Substitutions in a helical minibinder against a cellobiose-specific PTS IIB component

The site on the cellobiose-specific IIB component of the Marinilactibacillus phosphotransferase system (PTS) poses a mixed chemical problem. Flexible methionines and aromatic rings lie among small residues, loop backbone and charged side chains, so a binder must cover nonpolar surface without stranding the polar groups beside it. No binding was measured; all structures and effects described here come from computational prediction.

Target sequence: MSRKHILLICATGMSTNMLVSKMRKAAEKHKLEVNITAVSANDADARLISEEIDIILLGPQVRYMKSKFLKKVEEKQIEVHVIETKDYGMMNADKILLEVLNGTEKNTDE

Starting binder sequence: SDEEILRAAEEMDRILDRVKRENNLTADQYVEAFIEMMRIFDRLVERYPDIDEADIRQFQQLLDDLIVEFVRRIGN

This is the structural model for those sequences.
């Protein structure tokens, strides 16, 4: 696969759409070949069946579901990460995108 | 308990109201408010694993409302 697919799993709401839009712009700015889509936690199962996903990003509002998603994908080559609360609050799309694709530091969520 | 859940919702709503009423908040101040609201939410879902889904959605809507307010005010 020459192009990674990042699935953002969040609560429903406008902030999810805003972050996806900013992440797509960040990918264009950095000339990164990625697909970035979003889904609510309630609809995530259908999306995981219908599409090939490389990376799951959980919004902090659904971090309590992390173990559920880890179990769902334990037999697959899918990374699962939780967006730091500060980065989500800042809508820091560049940092979120670059960290997940380059994978240099383990984030602690507080 | 239902009383703790109600108090948490009221506390989060007060934070949101303060943010909506104050002029000239910085981006850092908005983010600190979001972090504070997230801490309240995280403690509740940890303490009450069987919390009702409707209450979860209410808290998540309050969090979303704060981010929308930040973006609207700061113009991101």
């Amino acid at each position: 696969m020459s192009r990674k697919h990042i699935l953002l799993i969040c609560a429903t709401g406008m902030s999810t759409n805003m972050l996806v839009s900013k992440m797509r712009k960040a990918a264009e700015k950095h000339k990164l070949e990625v697909n970035i889509t979003a889904v609510s936690a309630n609809d995530a199962d259908a999306r995981l069946i219908s599409e090939e996903i490389d990376i799951i990003l959980l919004g902090p509002q659904v971090r309590y579901m992390k173990s559920k998603f880890l179990k769902k994908v334990e037999e697959k080559q899918i990374e699962v990460h939780v967006i730091e609360t500060k980065d989500y609050g800042m809508m820091n799309a560049d940092k979120i995108l670059l960290e997940v694709l380059n994978g240099t530091e383990k984030n602690t969520d507080e | 308990s239902d009383e703790e859940i109600l108090r948490a919702a009221e506390e989060m709503d007060r934070i949101l109201d303060r943010v909506k009423r104050e002029n000239n908040l910085t981006a850092d101040q908005y983010v600190e408010a979001f972090i504070e609201m997230m801490r309240i939410f995280d403690r509740l879902v940890e303490r009450y694993p069987d919390i009702d889904e409707a209450d979860i959605r209410q808290f998540q809507q309050l969090l979303d409302d704060l981010i929308v307010e930040f973006v609207r005010r700061i113009g991101n």

The 76-residue binder meets the target with two helices. From helix 2, Val31, Phe34, Ile35, Met38, Phe41 and Val45 cover a surface that includes the target's Pro60, Gln61, Tyr64, Thr85, Lys86, Gly89 and Met90, while Asp42 forms a salt bridge with the target's Arg63. From helix 3, Gln60 and Asp64 donate or accept hydrogen bonds, and Leu63, Ile67, Val68, Phe70 and Val71 add nonpolar contacts. Each trial alters the parent, meaning the best design up to that point, and is compared with it. All substitutions are in the binder.

With E53T+I67T+V68F, the binder is predicted to hold the target far less firmly. In helix 3, Ile67 lies against the target's Ser15, Gly89 and Met91, whereas the smaller, more polar threonine reaches only Ser15. Phe68 meets target Met14 as valine did, and Thr53 gives up a marginal contact with target Asn42. Elsewhere in the binder, Phe70 leaves target Met90 and Tyr30 gains target Gly89. Reduced nonpolar coverage is a plausible cause, but the substitutions cannot be separated.

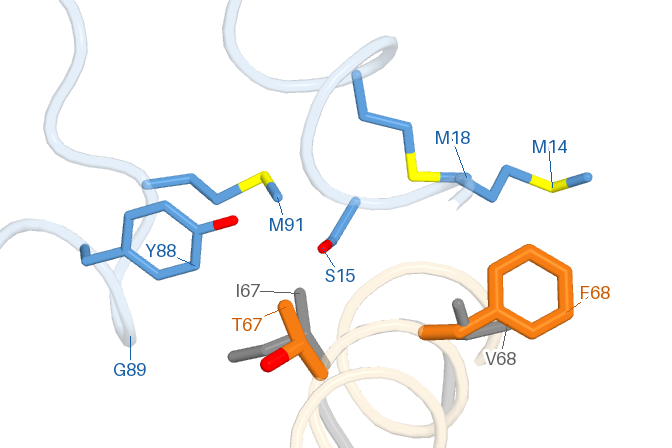
I67T and V68F near target Met14, Ser15, Gly89 and Met91, with old side chains in gray, new ones in orange and target residues in blue. In every panel, a dashed line is a polar contact in that particular model; some don't hold up in repeat predictions, and the text doesn't count them.

For F41L+D64R+I67T against the parent, the computed result is far worse. No reliable binding arrangement emerges, so new contacts cannot be read. In the parent, Asp64 hydrogen-bonds to the backbone of target Met14 and Ser15 and to the Ser15 side chain. A carboxylate suits the backbone NH groups at the start of a helix, and a long, positive arginine probably cannot replace it, although the other two substitutions may also contribute.

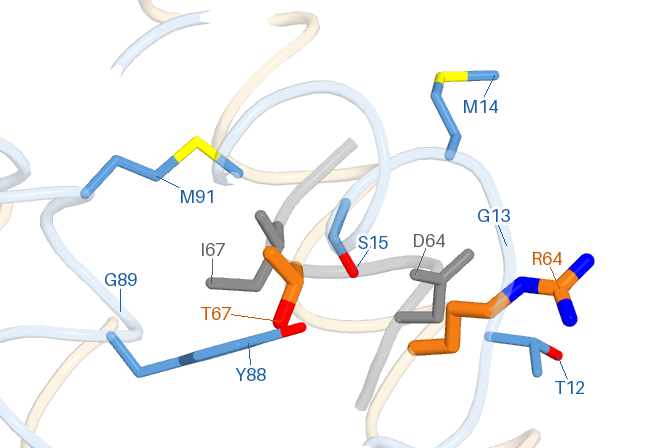
D64R and I67T beside target Gly13, Met14, Ser15 and Met91.

With V31R+F34L+I56L, the modelled association seems to deteriorate sharply, and again the binder cannot be placed with certainty. Arg31 puts a positive charge where valine touched the target's Lys86, Gly89 and Met90. Leu34 removes a ring that spanned the target's Pro60, Thr85, Tyr88 and Gly89. Either could be costly; the binder's Ile56, in helix 3, had only grazed target Tyr64.

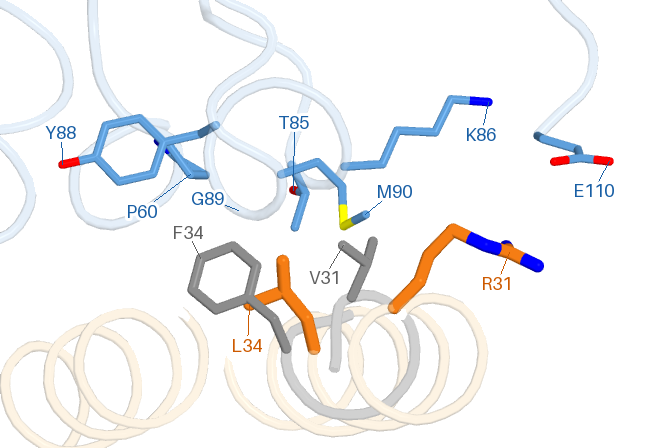
V31R and F34L facing target Pro60, Thr85, Lys86, Tyr88, Gly89 and Met90.

Introducing V31L raises the binder's predicted affinity. Leucine keeps the contacts with target Lys86 and Met90 but not Gly89. The binder's neighboring Tyr30 now hydrogen-bonds to the Gly89 backbone and lies against Gly89 and Met90. Some contacts lapse, namely binder Phe34 with target Tyr88, Ile35 with Lys86, and Ile67 with Gly89. The longer nonpolar side chain may settle this end of helix 2 in a way that favors the tyrosine. This variant becomes the parent.

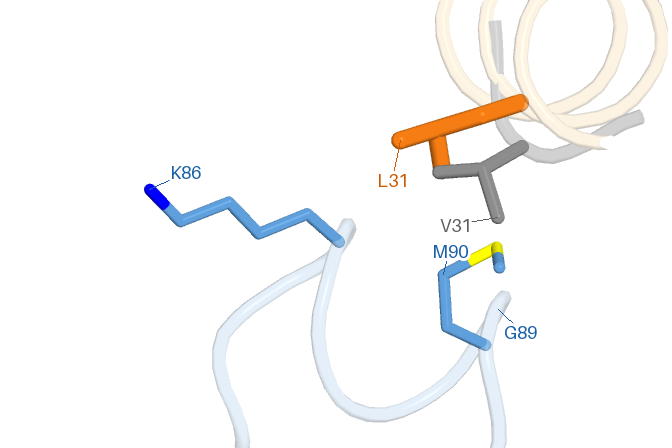
V31L next to target Lys86, Gly89 and Met90.

Carrying F34K+M38Q+V68W, the binder is expected to bind far worse than the parent, and the prediction gives no dependable complex. The binder's Phe34 and Met38 together cover the target's Pro60, Gln61, Thr85 and Gly89. Charged and polar replacements would probably be hard to bury there, while tryptophan adds considerable bulk near target Met14. Their individual effects are unresolved.

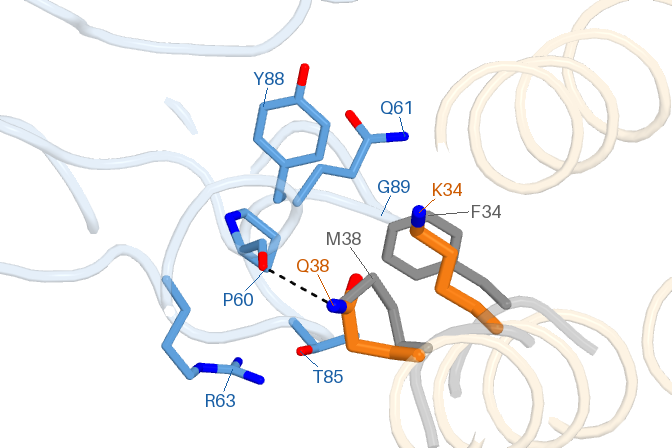
F34K and M38Q opposite target Pro60, Gln61, Thr85 and Gly89.

With Y30I+I51M+F70T, the modelled binder grips the target less firmly. Isoleucine has no hydroxyl to continue the hydrogen bond from Tyr30 to target Gly89, and it makes no persistent contact. Thr70 only brushes Gly89, whereas Phe70 rested on target Met90. The binder's loop position 51 stays off the interface, and its Leu31 regains Gly89. The loss of both rings around Met90 is the likely explanation, though neither is tested alone.

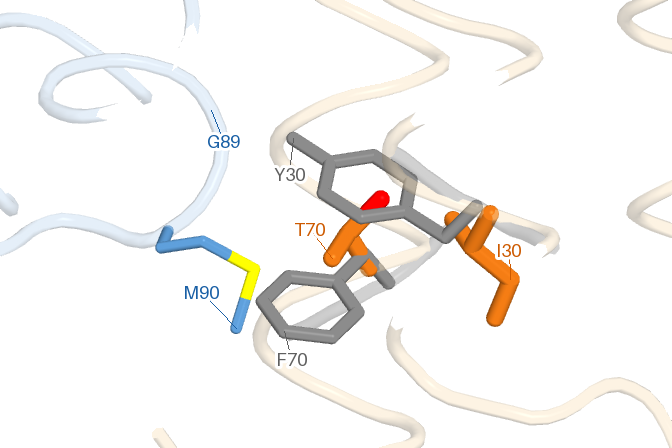
Y30I and F70T around target Gly89 and Met90.

For D42P relative to the parent, the prediction is far worse, with no trustworthy placement of the binder. Proline removes the salt bridge to target Arg63. It also lacks the backbone NH needed within helix 2, so the result may reflect a distorted helix as much as a lost charge.

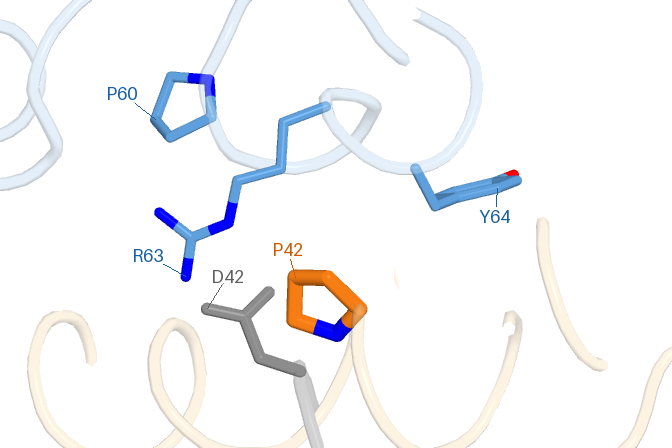
D42P near target Pro60, Arg63 and Tyr64.

With Q60F, the predicted association seems to weaken. The binder's Gln60 touches target Ala11 and hydrogen-bonds to the backbone of target Gln61. Phenylalanine contacts Ala11, Gln61 and Val62 but cannot make that bond. Wider contact apparently fails to compensate for leaving a backbone group without its partner.

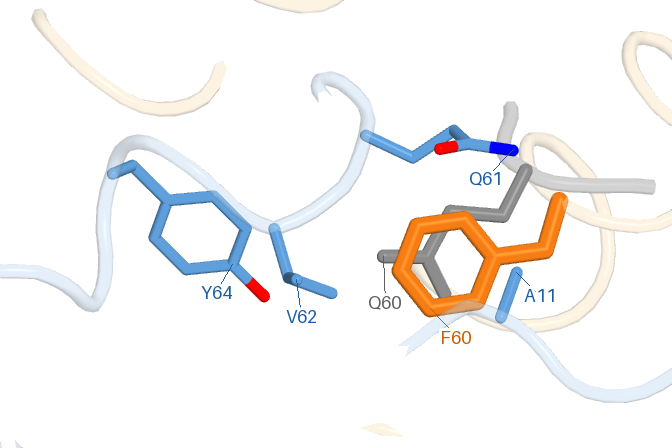
Q60F among target Ala11, Gln61 and Val62.

Introducing F34L+M38Q+D42S greatly lowers the computed affinity. Leu34 keeps target Thr85 but loses Gly89. Gln38 touches target Pro60 and hydrogen-bonds to its backbone, yet gives up Gln61 and Thr85. Ser42 comes just within reach of target Arg63 and cannot form a salt bridge. New contacts from binder Val68 to target Ser15 and from Val71 to Met91 evidently do not offset this combined thinning of the helix 2 face.

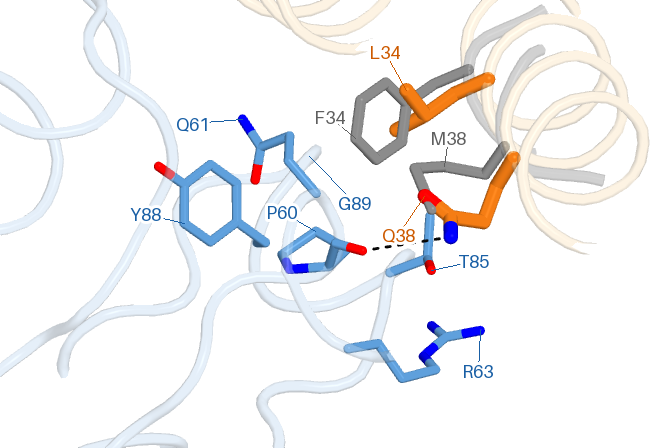
F34L and M38Q against target Pro60, Gln61, Thr85 and Gly89.

Carrying E53Q, the binder is predicted to bind much like the parent, which is retained. Glu53 has only a glancing contact with target Asn42, and glutamine has no lasting one. The charge at this peripheral position appears to matter little.

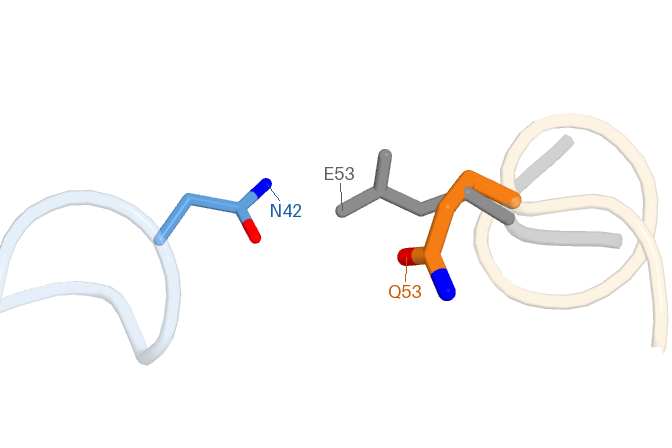
E53Q and target Asn42.

With F41R, the binder is expected to hold the target much less firmly. The ring of Phe41 lies against the target's Gln61 and Tyr64. Arginine keeps Gln61 and hydrogen-bonds to its backbone, but loses Tyr64, and the binder's Gln60 loses its own bond to that backbone. The new hydrogen bond thus seems merely to replace an existing one, at the cost of an aromatic contact.

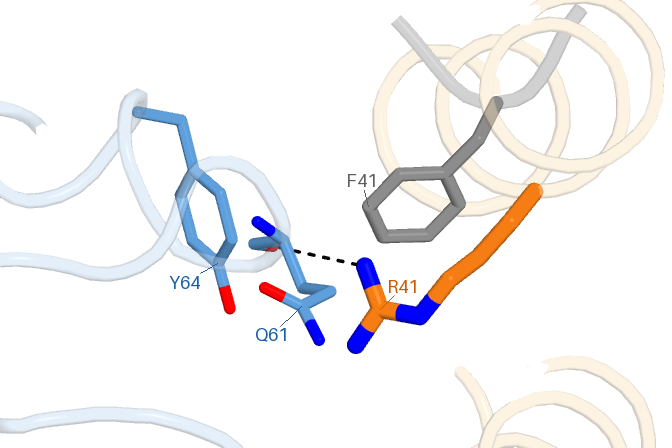
F41R beside target Gln61 and Tyr64.

For V68E compared with the parent, the modelled outcome is far worse. Glutamate still touches target Met14, but the binder's Phe70 loses target Met90. A carboxylate is a poor partner for methionine and might displace helix 3, although the contacts alone do not account for so large an effect.

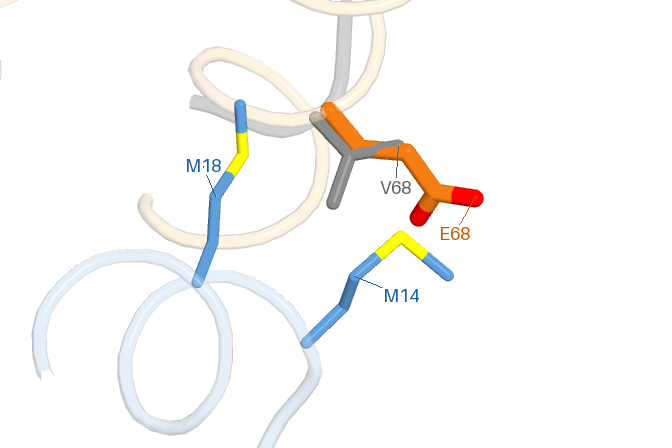
V68E near target Met14 and Met18.

With M38S, the computed association seems to deteriorate markedly. Met38 reaches the target's Pro60, Gln61 and Thr85, whereas serine makes only faint contact with Thr85. This single substitution suggests that a long nonpolar side chain is needed to fill the space, consistent with the poor results of both combinations containing Gln38.

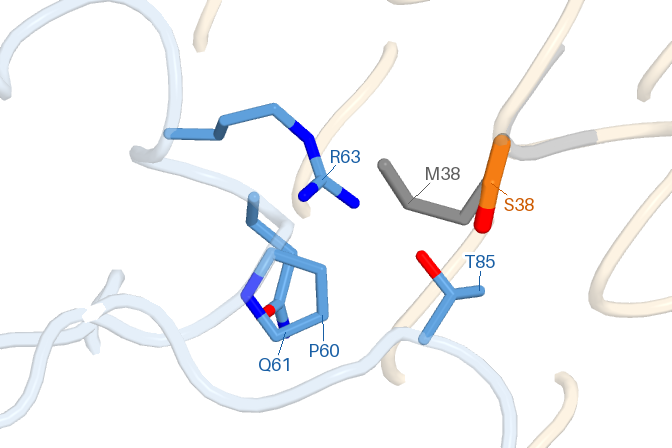
M38S facing target Pro60, Gln61 and Thr85.

Introducing G75L increases the predicted affinity. Gly75, near the end of helix 3, has no stable contact with the target, but leucine reaches target Met91. This extends the nonpolar interface, and replacing glycine may also steady the helix. The variant, carrying V31L+G75L, becomes the parent.

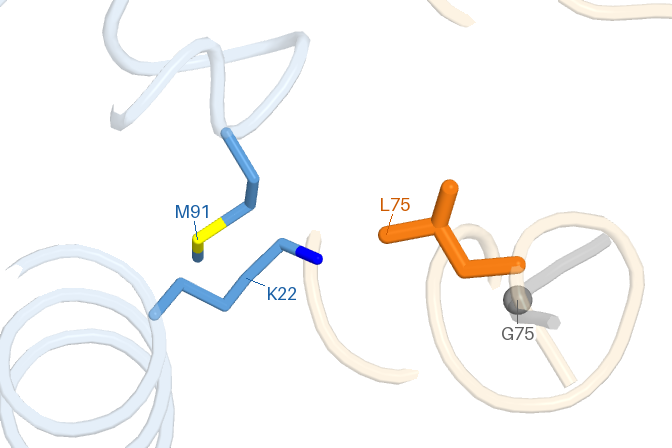
G75L with target Lys22 and Met91.

Carrying Q58R+L66I+I67V, the binder is predicted to bind better than the parent. Positions 58 and 66 of helix 3 stay clear of the target before and after. Ile67 touches target Ser15 and Tyr88 in this parent, and valine keeps only Ser15. The binder's Val71 gains target Met91, while its Val68 loses target Met14. The contacts do not clearly explain the gain, and no one substitution can be credited. Because Val67 is accommodated, small size alone is unlikely to explain the results with Thr67. All three substitutions are carried forward.

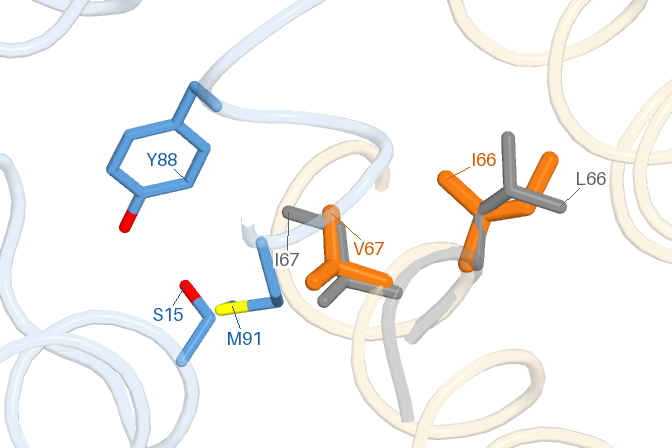
L66I and I67V with target Ser15, Tyr88 and Met91.

With F34Y, the binder is predicted to hold the target about as firmly as the parent does. Tyrosine covers target Thr85 and Gly89 just as phenylalanine does, and its hydroxyl adds no hydrogen bond to the target. The ring appears to be the useful feature, and Phe34 is kept.

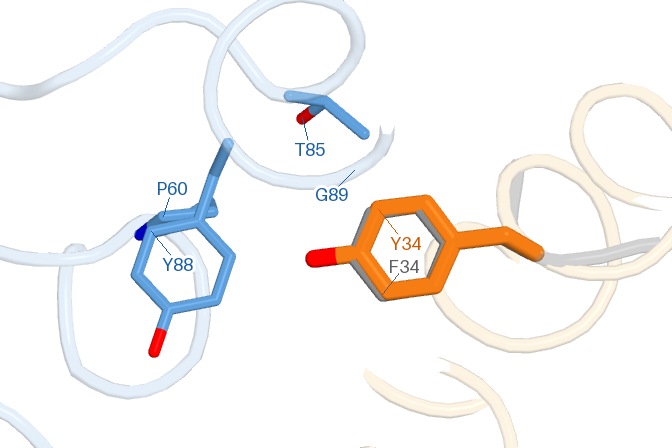
F34Y over target Pro60, Thr85, Tyr88 and Gly89.

The best design overall carries V31L+Q58R+L66I+I67V+G75L. It is predicted to bind far better than the starting design, and its interface is modelled with confidence.

Final binder sequence: SDEEILRAAEEMDRILDRVKRENNLTADQYLEAFIEMMRIFDRLVERYPDIDEADIRRFQQLLDDIVVEFVRRILN

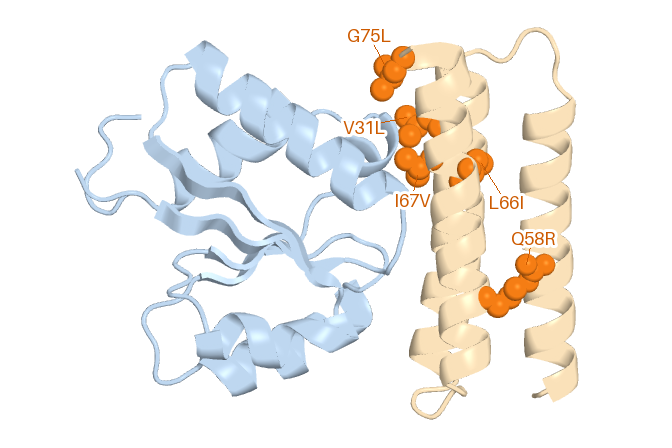
The final complex, with the target in pale blue, the binder in pale orange and side chains that differ from the start as orange spheres.

For this target, the predictions favor a largely nonpolar face with a few precisely placed polar groups. On binder helix 2, they favor leucine at 31 against target Lys86 and Met90, methionine at 38 against Pro60, Gln61 and Thr85, and phenylalanine at 41 against Gln61 and Tyr64. Position 34 accepts phenylalanine or tyrosine over target Thr85 and Gly89. On helix 3, they favor small nonpolar side chains at 67 and 68, and leucine at 75, which joins Val71 at target Met91.

Among the polar contacts, the predictions support keeping binder Gln60 for the backbone of target Gln61 and Asp42 for target Arg63. Binder Asp64, at target Met14 and Ser15, and the Tyr30 and Phe70 rings around target Met90 also appear worth keeping, though that evidence comes only from combined substitutions. The predictions disfavor charge at binder positions 41 and 68, a short polar residue at 38, proline within helix 2, and added bulk that sacrifices a hydrogen bond to the target's backbone.